The target is the chaperone NapD.

Target sequence: MSVETRSATCEKVTSNEFHVAGVVIYAQSDRCESISQSLGMLPGAQVHVATPDGRMVVTLEGAHSLAIEEQLSAINALPGVHASALVYQHHENIESPE

Starting nanobody, numbered sequentially along the chain: QLQLVESGGGLVQAGGSMRLSCAASGTSFIFPMGWHRQAPGKQRELVARIVRRSTRYDDSVKGRFTISRDNTKNTVYLQMNSLKVEDTAVYYCAAKALHLLPDGVELADYWGQGTQVTVSS

In silico complex, binder last:
Amino acid sequence: MSVETRSATCEKVTSNEFHVAGVVIYAQSDRCESISQSLGMLPGAQVHVATPDGRMVVTLEGAHSLAIEEQLSAINALPGVHASALVYQHHENIESPE
Amino acid sequence: QLQLVESGGGLVQAGGSMRLSCAASGTSFIFPMGWHRQAPGKQRELVARIVRRSTRYDDSVKGRFTISRDNTKNTVYLQMNSLKVEDTAVYYCAAKALHLLPDGVELADYWGQGTQVTVSS
């Protein structure tokens, strides 16, 4: 009796995951520019709004939830950040290009 | 409050092209924006959605439709090419928006009034 070995490349439907979070940062108002510059160094982070009272709306994106968590940790460590709130979260599988 | 105003619909011959626009007005920040459609007698279905750099399309429109967004105008576009009679529907703009209130924040879903797209053979 022969054992049938399948070369199972277990090709689970590999989609790159796309994770996005919306975050409100509550910061010292005179620190928003430096915070924005620091966020520009974080891959997948983008500042959309900064108000005169020190609130900033930011999106974070990454390939998995850990990436979002690392970005949030980095944000909370920035000088002038008083608090941050996760207000939107979404993820989806997206089809790989090949 | 956020208002979504669709424009660009109308009548077009099969094989033709049309561009829909959806302008968002208000002081809110918008995370996802997209388009849904509802043909007569059918349920509303997702056509296309954009969140930052990520786009998603219904299989029936892939390769024919392109969603894009102009963040400076809070406007999303749907370029529809190679239109087919089955694309006939009311097209609705949708968005999830954040309101920065004096004492907090609010995230809510918003829909436009819809714009009719009719594809004739």
């Amino acid at each position: 009796m022969s054992v049938e070995t399948r070369s199972a490349t277990c090709e689970k439907v590999t989609s790159n995951e796309f994770h996005v979070a919306g975050v409100v940062i509550y910061a010292q108002s005179d620190r928003c520019e430096s915070i924005s510059q620091s966020l520009g160094m974080l891959p997948g982070a983008q500042v959309h709004v900064a108000t005169p009272d020190g609130r900033m709306v930011v999106t974070l994106e990454g390939a998995h939830s850990l990436a979002i968590e690392e970005q949030l940790s980095a944000i909370n460590a920035l000088p002038g950040v008083h608090a941050s709130a996760l207000v939107y979260q979404h993820h989806e599988n997206i089809e790989s290009p090949e | 409050q956020l208002q979504l105003v669709e424009s660009g619909g109308g009548l077009v011959q099969a094989g033709g092209s049309m561009r829909l626009s959806c302008a968002a007005s208000g002081t809110s920040f918008i995370f996802p924006m997209g388009w849904h459609r509802q043909a007569p007698g059918k349920q509303r279905e997702l056509v296309a959605r954009i969140v930052r750099r990520s786009t998603r399309y219904d299989d029936s429109v892939k390769g024919r439709f392109t969603i894009s967004r102009d963040n400076t105008k809070n406007t999303v576009y749907l370029q529809m090419n190679s239109l087919k009679v089955e694309d006939t529907a009311v097209y609705y703009c949708a968005a999830k928006a954040l309101h920065l209130l004096p004492d907090g924040v609010e995230l809510a879903d918003y829909w436009g009034q819809g714009t009719q797209v009719t594809v004739s053979s």

All structures and binding effects described here are computed predictions rather than measurements.

Bottom line on L98W: poorer predicted binding than the template, meaning the best design so far, here the starting nanobody. In the binder's CDR3, L98 rests against target V57 and V87. The tryptophan cannot be placed with confidence, so a poor fit of its large ring is only a guess.

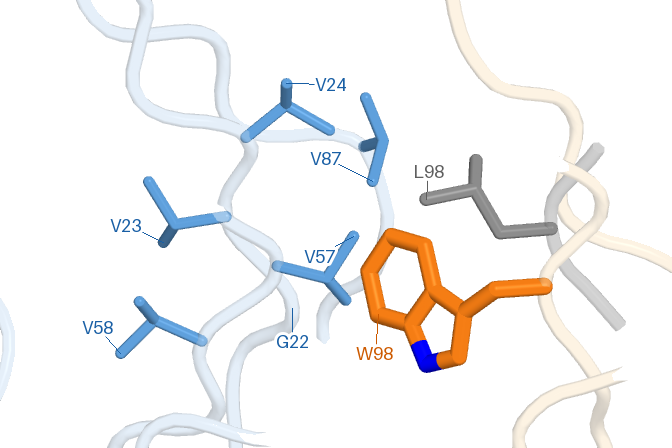
L98W, with the old side chain in gray, the new one in orange and target residues including V24, V57 and V87 in blue. Each close-up shows one of several predicted models, with close polar atoms joined by dashes; the discussion ignores those that don't recur across predictions.

The S54Y change seems to help predicted binding. In CDR2, S54 touches target F18 and hydrogen-bonds to target E92. Tyrosine gives up that bond but lies against both F18 and I94 of the target, while binder R52 loses its hydrogen bond to target T59. The added nonpolar contact probably outweighs these losses, and this variant becomes the template.

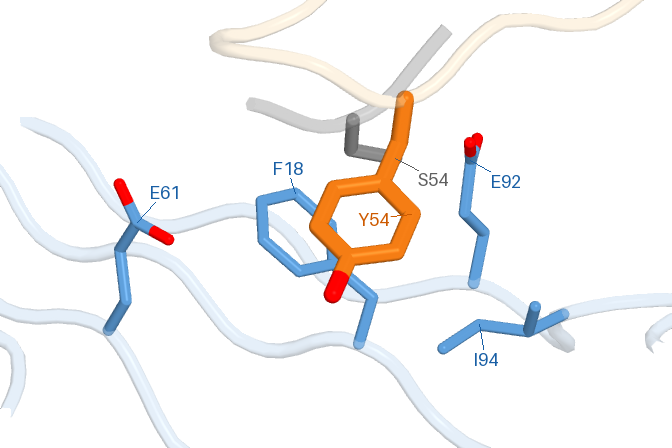
S54Y beside target F18, E61, E92 and I94.

The R49L, R56L and P102G variant is modelled as a far worse binder than the template. Binder position 49 trades a salt bridge with target E92 for a glancing contact with target H90, and L56 puts a nonpolar side chain against the charged E92. A backbone hydrogen bond to target R55 passes from binder L101 to G102. Poorer company for the charge or a more flexible CDR3 could be responsible, but the effects cannot be separated.

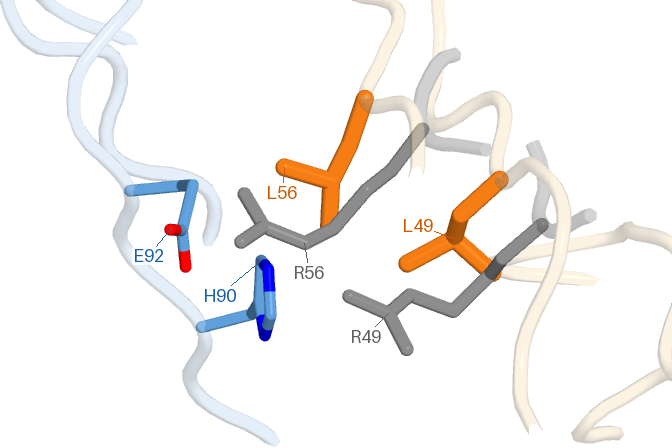
R56L and R49L near target H90 and E92.

Status of P32E, R49S and Y54F: predicted affinity greatly improved over the template. In CDR1, the proline's packing against target Y88 gives way to a hydrogen bond from E32, and neighbouring F31 gains target V87. Binder F54 keeps the tyrosine's contacts with target F18 and I94. Binder S49 has no lasting partner, so the salt bridge from R49 to target E92 appears dispensable here. No single substitution can take the credit, and all three enter the template.

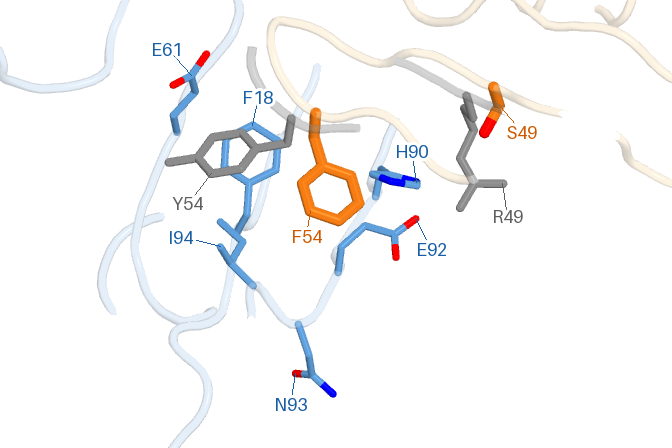
Y54F and R49S with target F18, H90, E92 and I94.

With L98F and P102T, the nanobody is expected to associate far less readily than the template. Binder F98 meets target V57 and V87 as leucine does, and position 102 still only grazes target R55. Farther away, binder R52 leaves target F18 and V20 and bonds to target T59. The local contacts do not explain so large a loss, though ring bulk or removal of the proline may disturb CDR3.

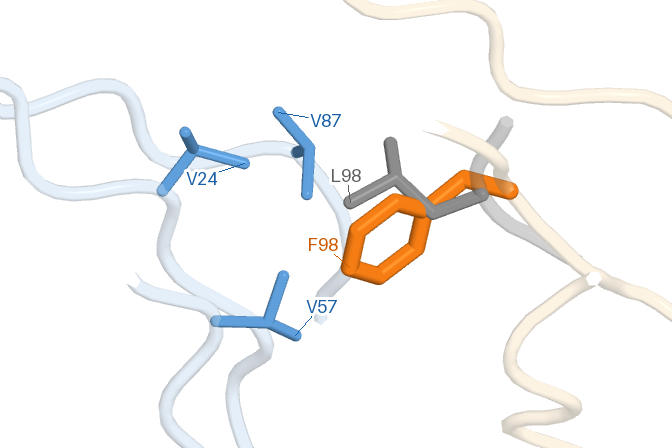
L98F beside target V24, V57 and V87.

Bottom line on F29S, V51L and R52Y: much poorer predicted binding. Binder F29 covers target H48, V57 and T59, whereas serine reaches only H48. Binder L51 stays on target H90, and Y52 replaces the arginine's polar links to target Q46 and E61 with packing against E61. Binder F31, E32 and R53 each lose a contact too. Removing the ring at 29 is a plausible cause, though it is not isolated.

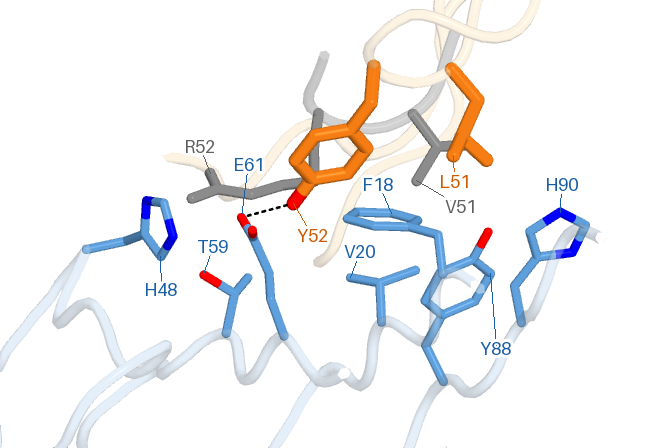
R52Y and V51L among target F18, V20, E61 and H90.

The R52M change seems to do little to predicted binding. Binder R52 lies on target F18 and V20, hydrogen-bonds to target Q46 and forms a salt bridge with target E61. Methionine exchanges all of this for packing against target T59. The arginine's polar bonds may be worth little once the cost of shedding water is paid. The template keeps R52.

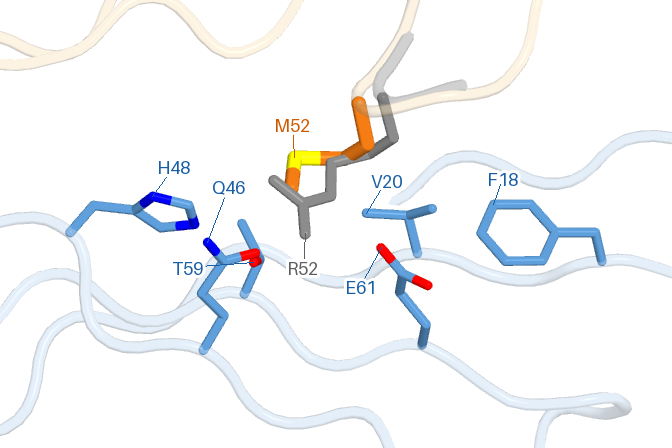
R52M with target F18, V20, Q46, T59 and E61.

Against NapD, the V51H variant is predicted to be a worse binder than the template. Valine simply leans on target H90, while histidine touches and hydrogen-bonds to both H90 and E92 of the target. However, binder F31 loses target V87, binder E32 its bond to target Y88, and binder R52 its contact with target F18. The larger, polar ring seems to win local bonds at the expense of the surrounding fit.

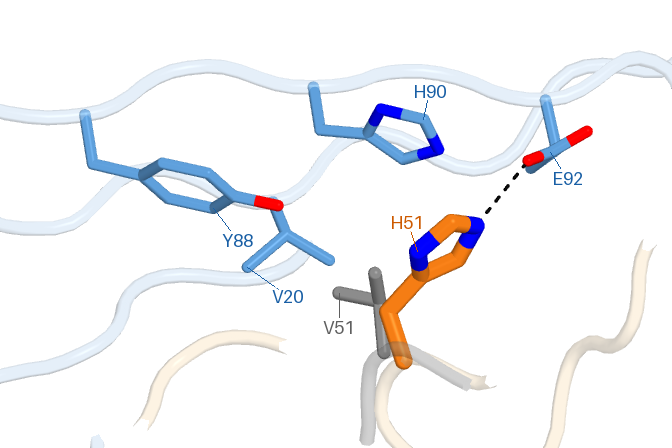
V51H near target V20, Y88, H90 and E92.

Status of F31E, R52Y and L107F: computed affinity sharply diminished versus the template. Binder F31 normally sits among target G22, T59, V87 and Y88, while binder L107 only brushes the last two. None of the new side chains is reliably positioned, so their contacts offer no explanation. On general grounds, a carboxylate should be costly in the largely nonpolar site of F31.

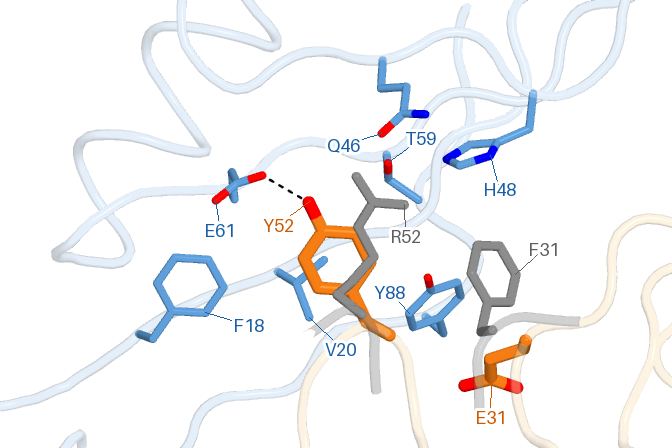
R52Y and F31E with target V20, T59, E61 and Y88.

The L98V variant is expected to associate about as readily as the template. The shorter side chain keeps target V57 but no longer reaches target V87. Elsewhere, binder F31, E32 and V51 add packing against target V57, Y88 and V20 respectively, which may compensate. A smaller aliphatic residue thus appears acceptable, though the template retains L98.

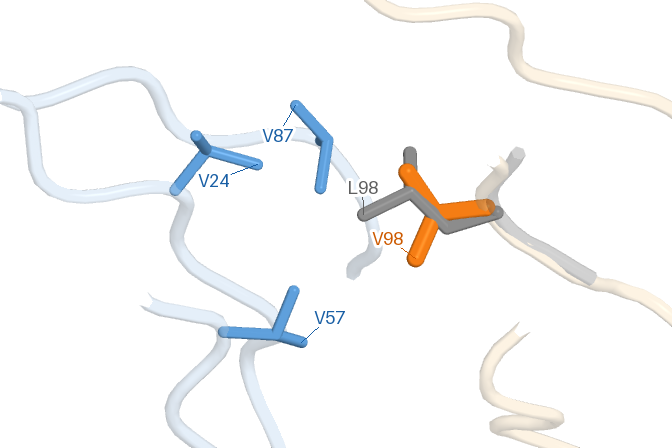
L98V beside target V24, V57 and V87.

Bottom line on R52Y alone: predicted binding essentially unaffected. Tyrosine keeps target F18 and V20, and its hydrogen bonds to target T59 and E61 stand in for the arginine's polar links, although binder F31 loses target T59 and V87. This suggests that the large losses in both earlier variants containing R52Y involve their other substitutions. The template is unchanged.

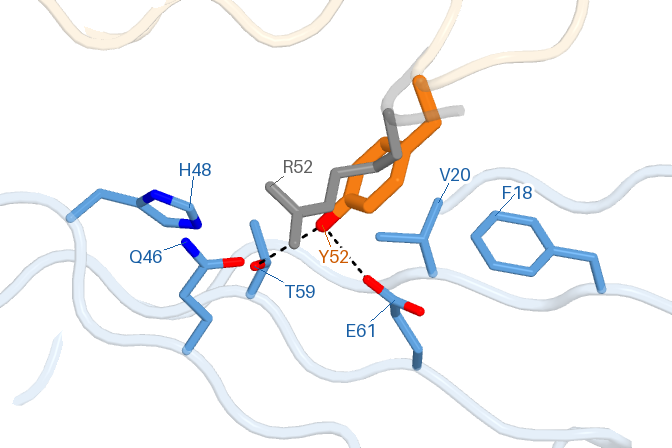
R52Y among target F18, V20, T59 and E61.

Together, F31I, E32T and R53N seem to hurt predicted binding badly. Binder I31 touches target V20 and Y88 but gives up the ring's contacts with target G22, T59 and V87. Binder T32 hardly reaches target Y88 and makes no hydrogen bond to it, while binder N53 loses both target F18 and the salt bridge with target E61. Any of these losses could contribute.

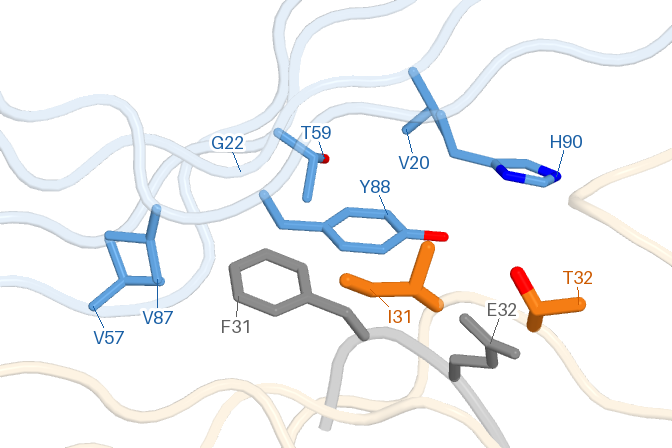
F31I and E32T with target V20, G22, T59, V87 and Y88.

The R52S and F54Y variant is modelled as about as good a binder as the template. The small serine makes just a hydrogen bond to target E61, and tyrosine covers target F18 and I94 as phenylalanine does. Binder R56 loses a salt bridge with target E92. Position 52 again appears not to need arginine, but neither substitution is carried forward.

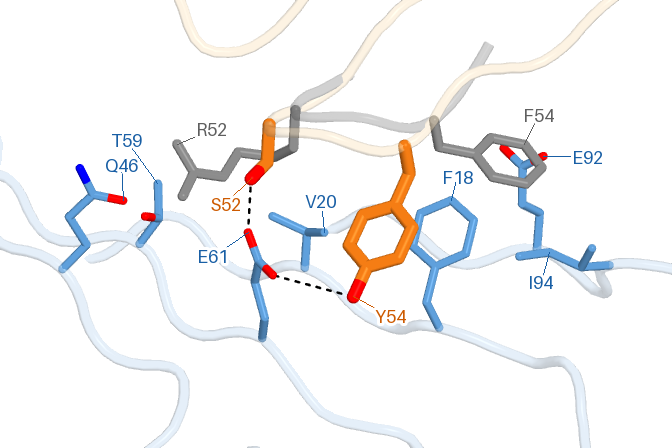
R52S and F54Y near target F18, E61, E92 and I94.

Status of S28G and F54Y: predicted affinity improved over the template. Position 28 in CDR1 makes no stable contact before or after, and binder Y54 keeps target F18 but drops target I94. Binder V51, R52 and R56 gain packing against target V20, T59 and E92 respectively, while binder F29 loses target T59 and R52 loses target F18. Glycine may let the loop settle differently, though its effect is not isolated. Both substitutions join the template.

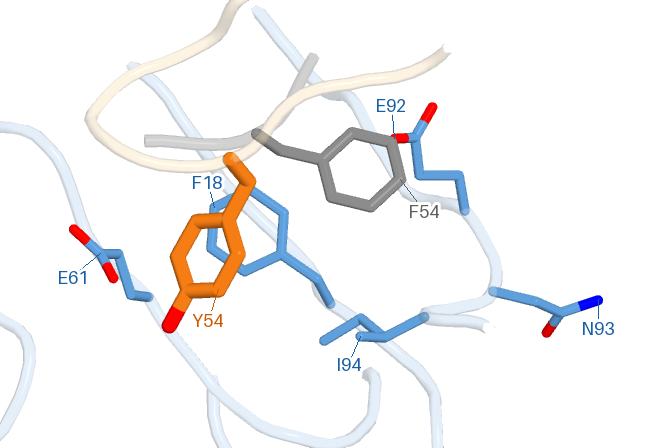
F54Y beside target F18, E92 and I94.

The R52W variant is expected to associate less readily than the template. Tryptophan lies against target Q46, H48 and T59, giving up target V20 and the polar links to target Q46 and E61. In the binder's framework, K62 also loses its salt bridge with target E95. Since methionine does without the arginine's links at little cost, the bulky double ring is the likelier problem.

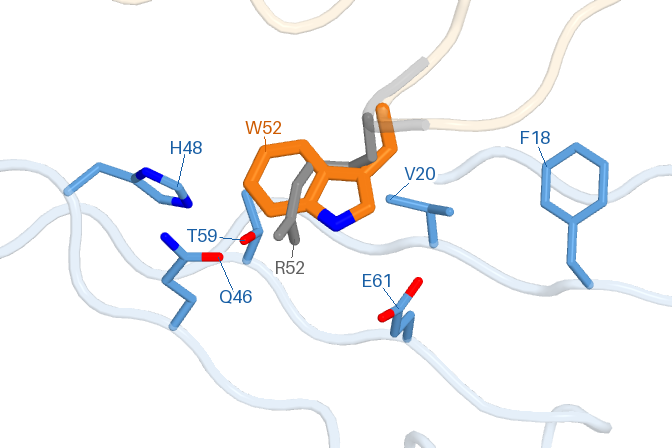
R52W with target Q46, H48, T59 and E61.

Bottom line on Y54R: predicted binding about the same. Arginine keeps target F18, reaches target I94 and forms a salt bridge with target E92, but binder R56 loses its own bridge to that residue. One ion pair apparently replaces another, while the long aliphatic stem does the work of the ring. The template keeps Y54.

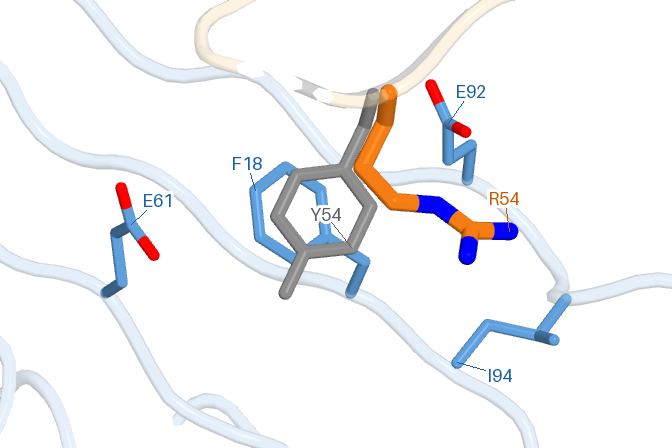
Y54R beside target F18, E92 and I94.

The combination of F31Y, L100I and L101F seems to hurt predicted binding. Binder Y31 adds a hydrogen bond to the backbone of target V23 but loses target V57. Binder I100 exchanges target V24 for target T51, and binder F101 preserves the backbone bond to target R55. The salt bridge from binder K62 to target E95 disappears. Burying a hydroxyl at 31 or changing the branching at 100 may cost more than the new bond returns.

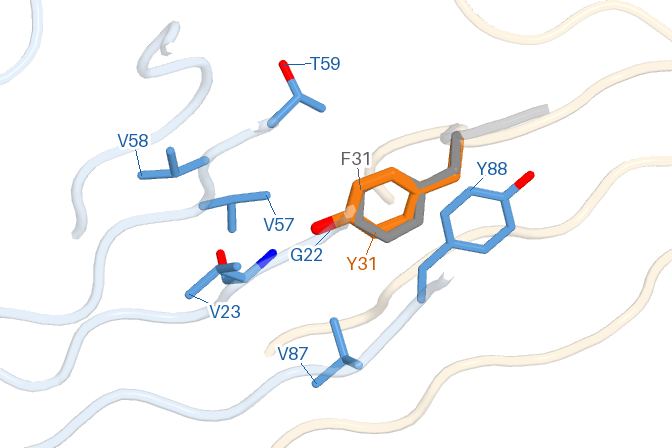
F31Y among target G22, V23, V57, T59, V87 and Y88.

The L101Y variant is predicted to be about as good a binder as the template. Both residues hydrogen-bond to target R55 through the backbone, which probably explains why the side chain matters little. Binder L107 gains packing against target Y88 without evident benefit, and the substitution is not kept.

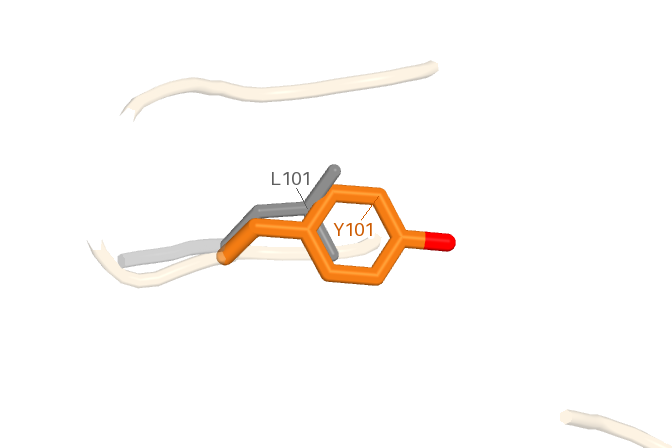
L101Y, with no target residue close enough to be drawn.

The best design overall is the template produced by S28G and F54Y. It differs from the starting nanobody by S28G, P32E, R49S and S54Y, has a confidently modelled interface and is predicted to bind far better.

Final sequence: QLQLVESGGGLVQAGGSMRLSCAASGTGFIFEMGWHRQAPGKQRELVASIVRRYTRYDDSVKGRFTISRDNTKNTVYLQMNSLKVEDTAVYYCAAKALHLLPDGVELADYWGQGTQVTVSS

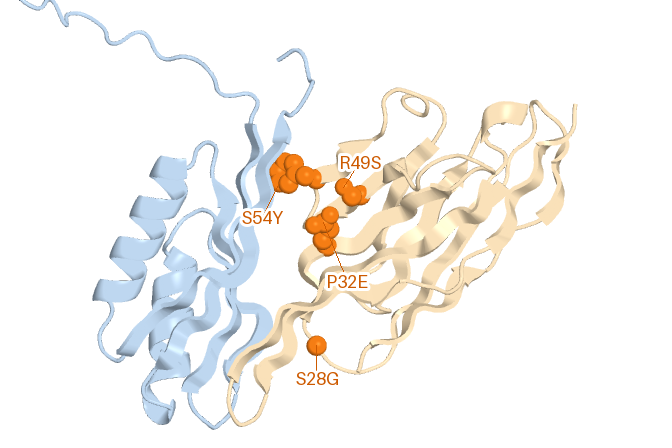
The final complex, with the target in pale blue, the binder in pale orange and the side chains that differ from the start as orange spheres.

The predictions favor a binder that lays well-fitted nonpolar side chains across NapD's strands. In CDR1, that means phenylalanine at 29, against target H48, V49 and V57, and at 31, against target G22, V57, T59, V87 and Y88, with binder E32 hydrogen-bonding to Y88. Every variant replacing one of these fares worse, although always alongside other substitutions. In CDR3, the favored residues are leucine or valine at 98 and leucine at 100, around target V57, while position 101 contributes through its backbone.

In CDR2, the predictions favor a small nonpolar valine at 51 and a large side chain at 54, aromatic or arginine, over target F18. Binder R52 and R53 pair with target E61, and binder R56 and K62 with target E92 and E95, though position 52 also accepts methionine or tyrosine. The predictions argue against tryptophan at 52 or 98, histidine at 51 and, less certainly, phenylalanine at 98 or a charge at 31. They give little reason to add a hydrogen bond or salt bridge that displaces existing contacts unless the packing improves as well.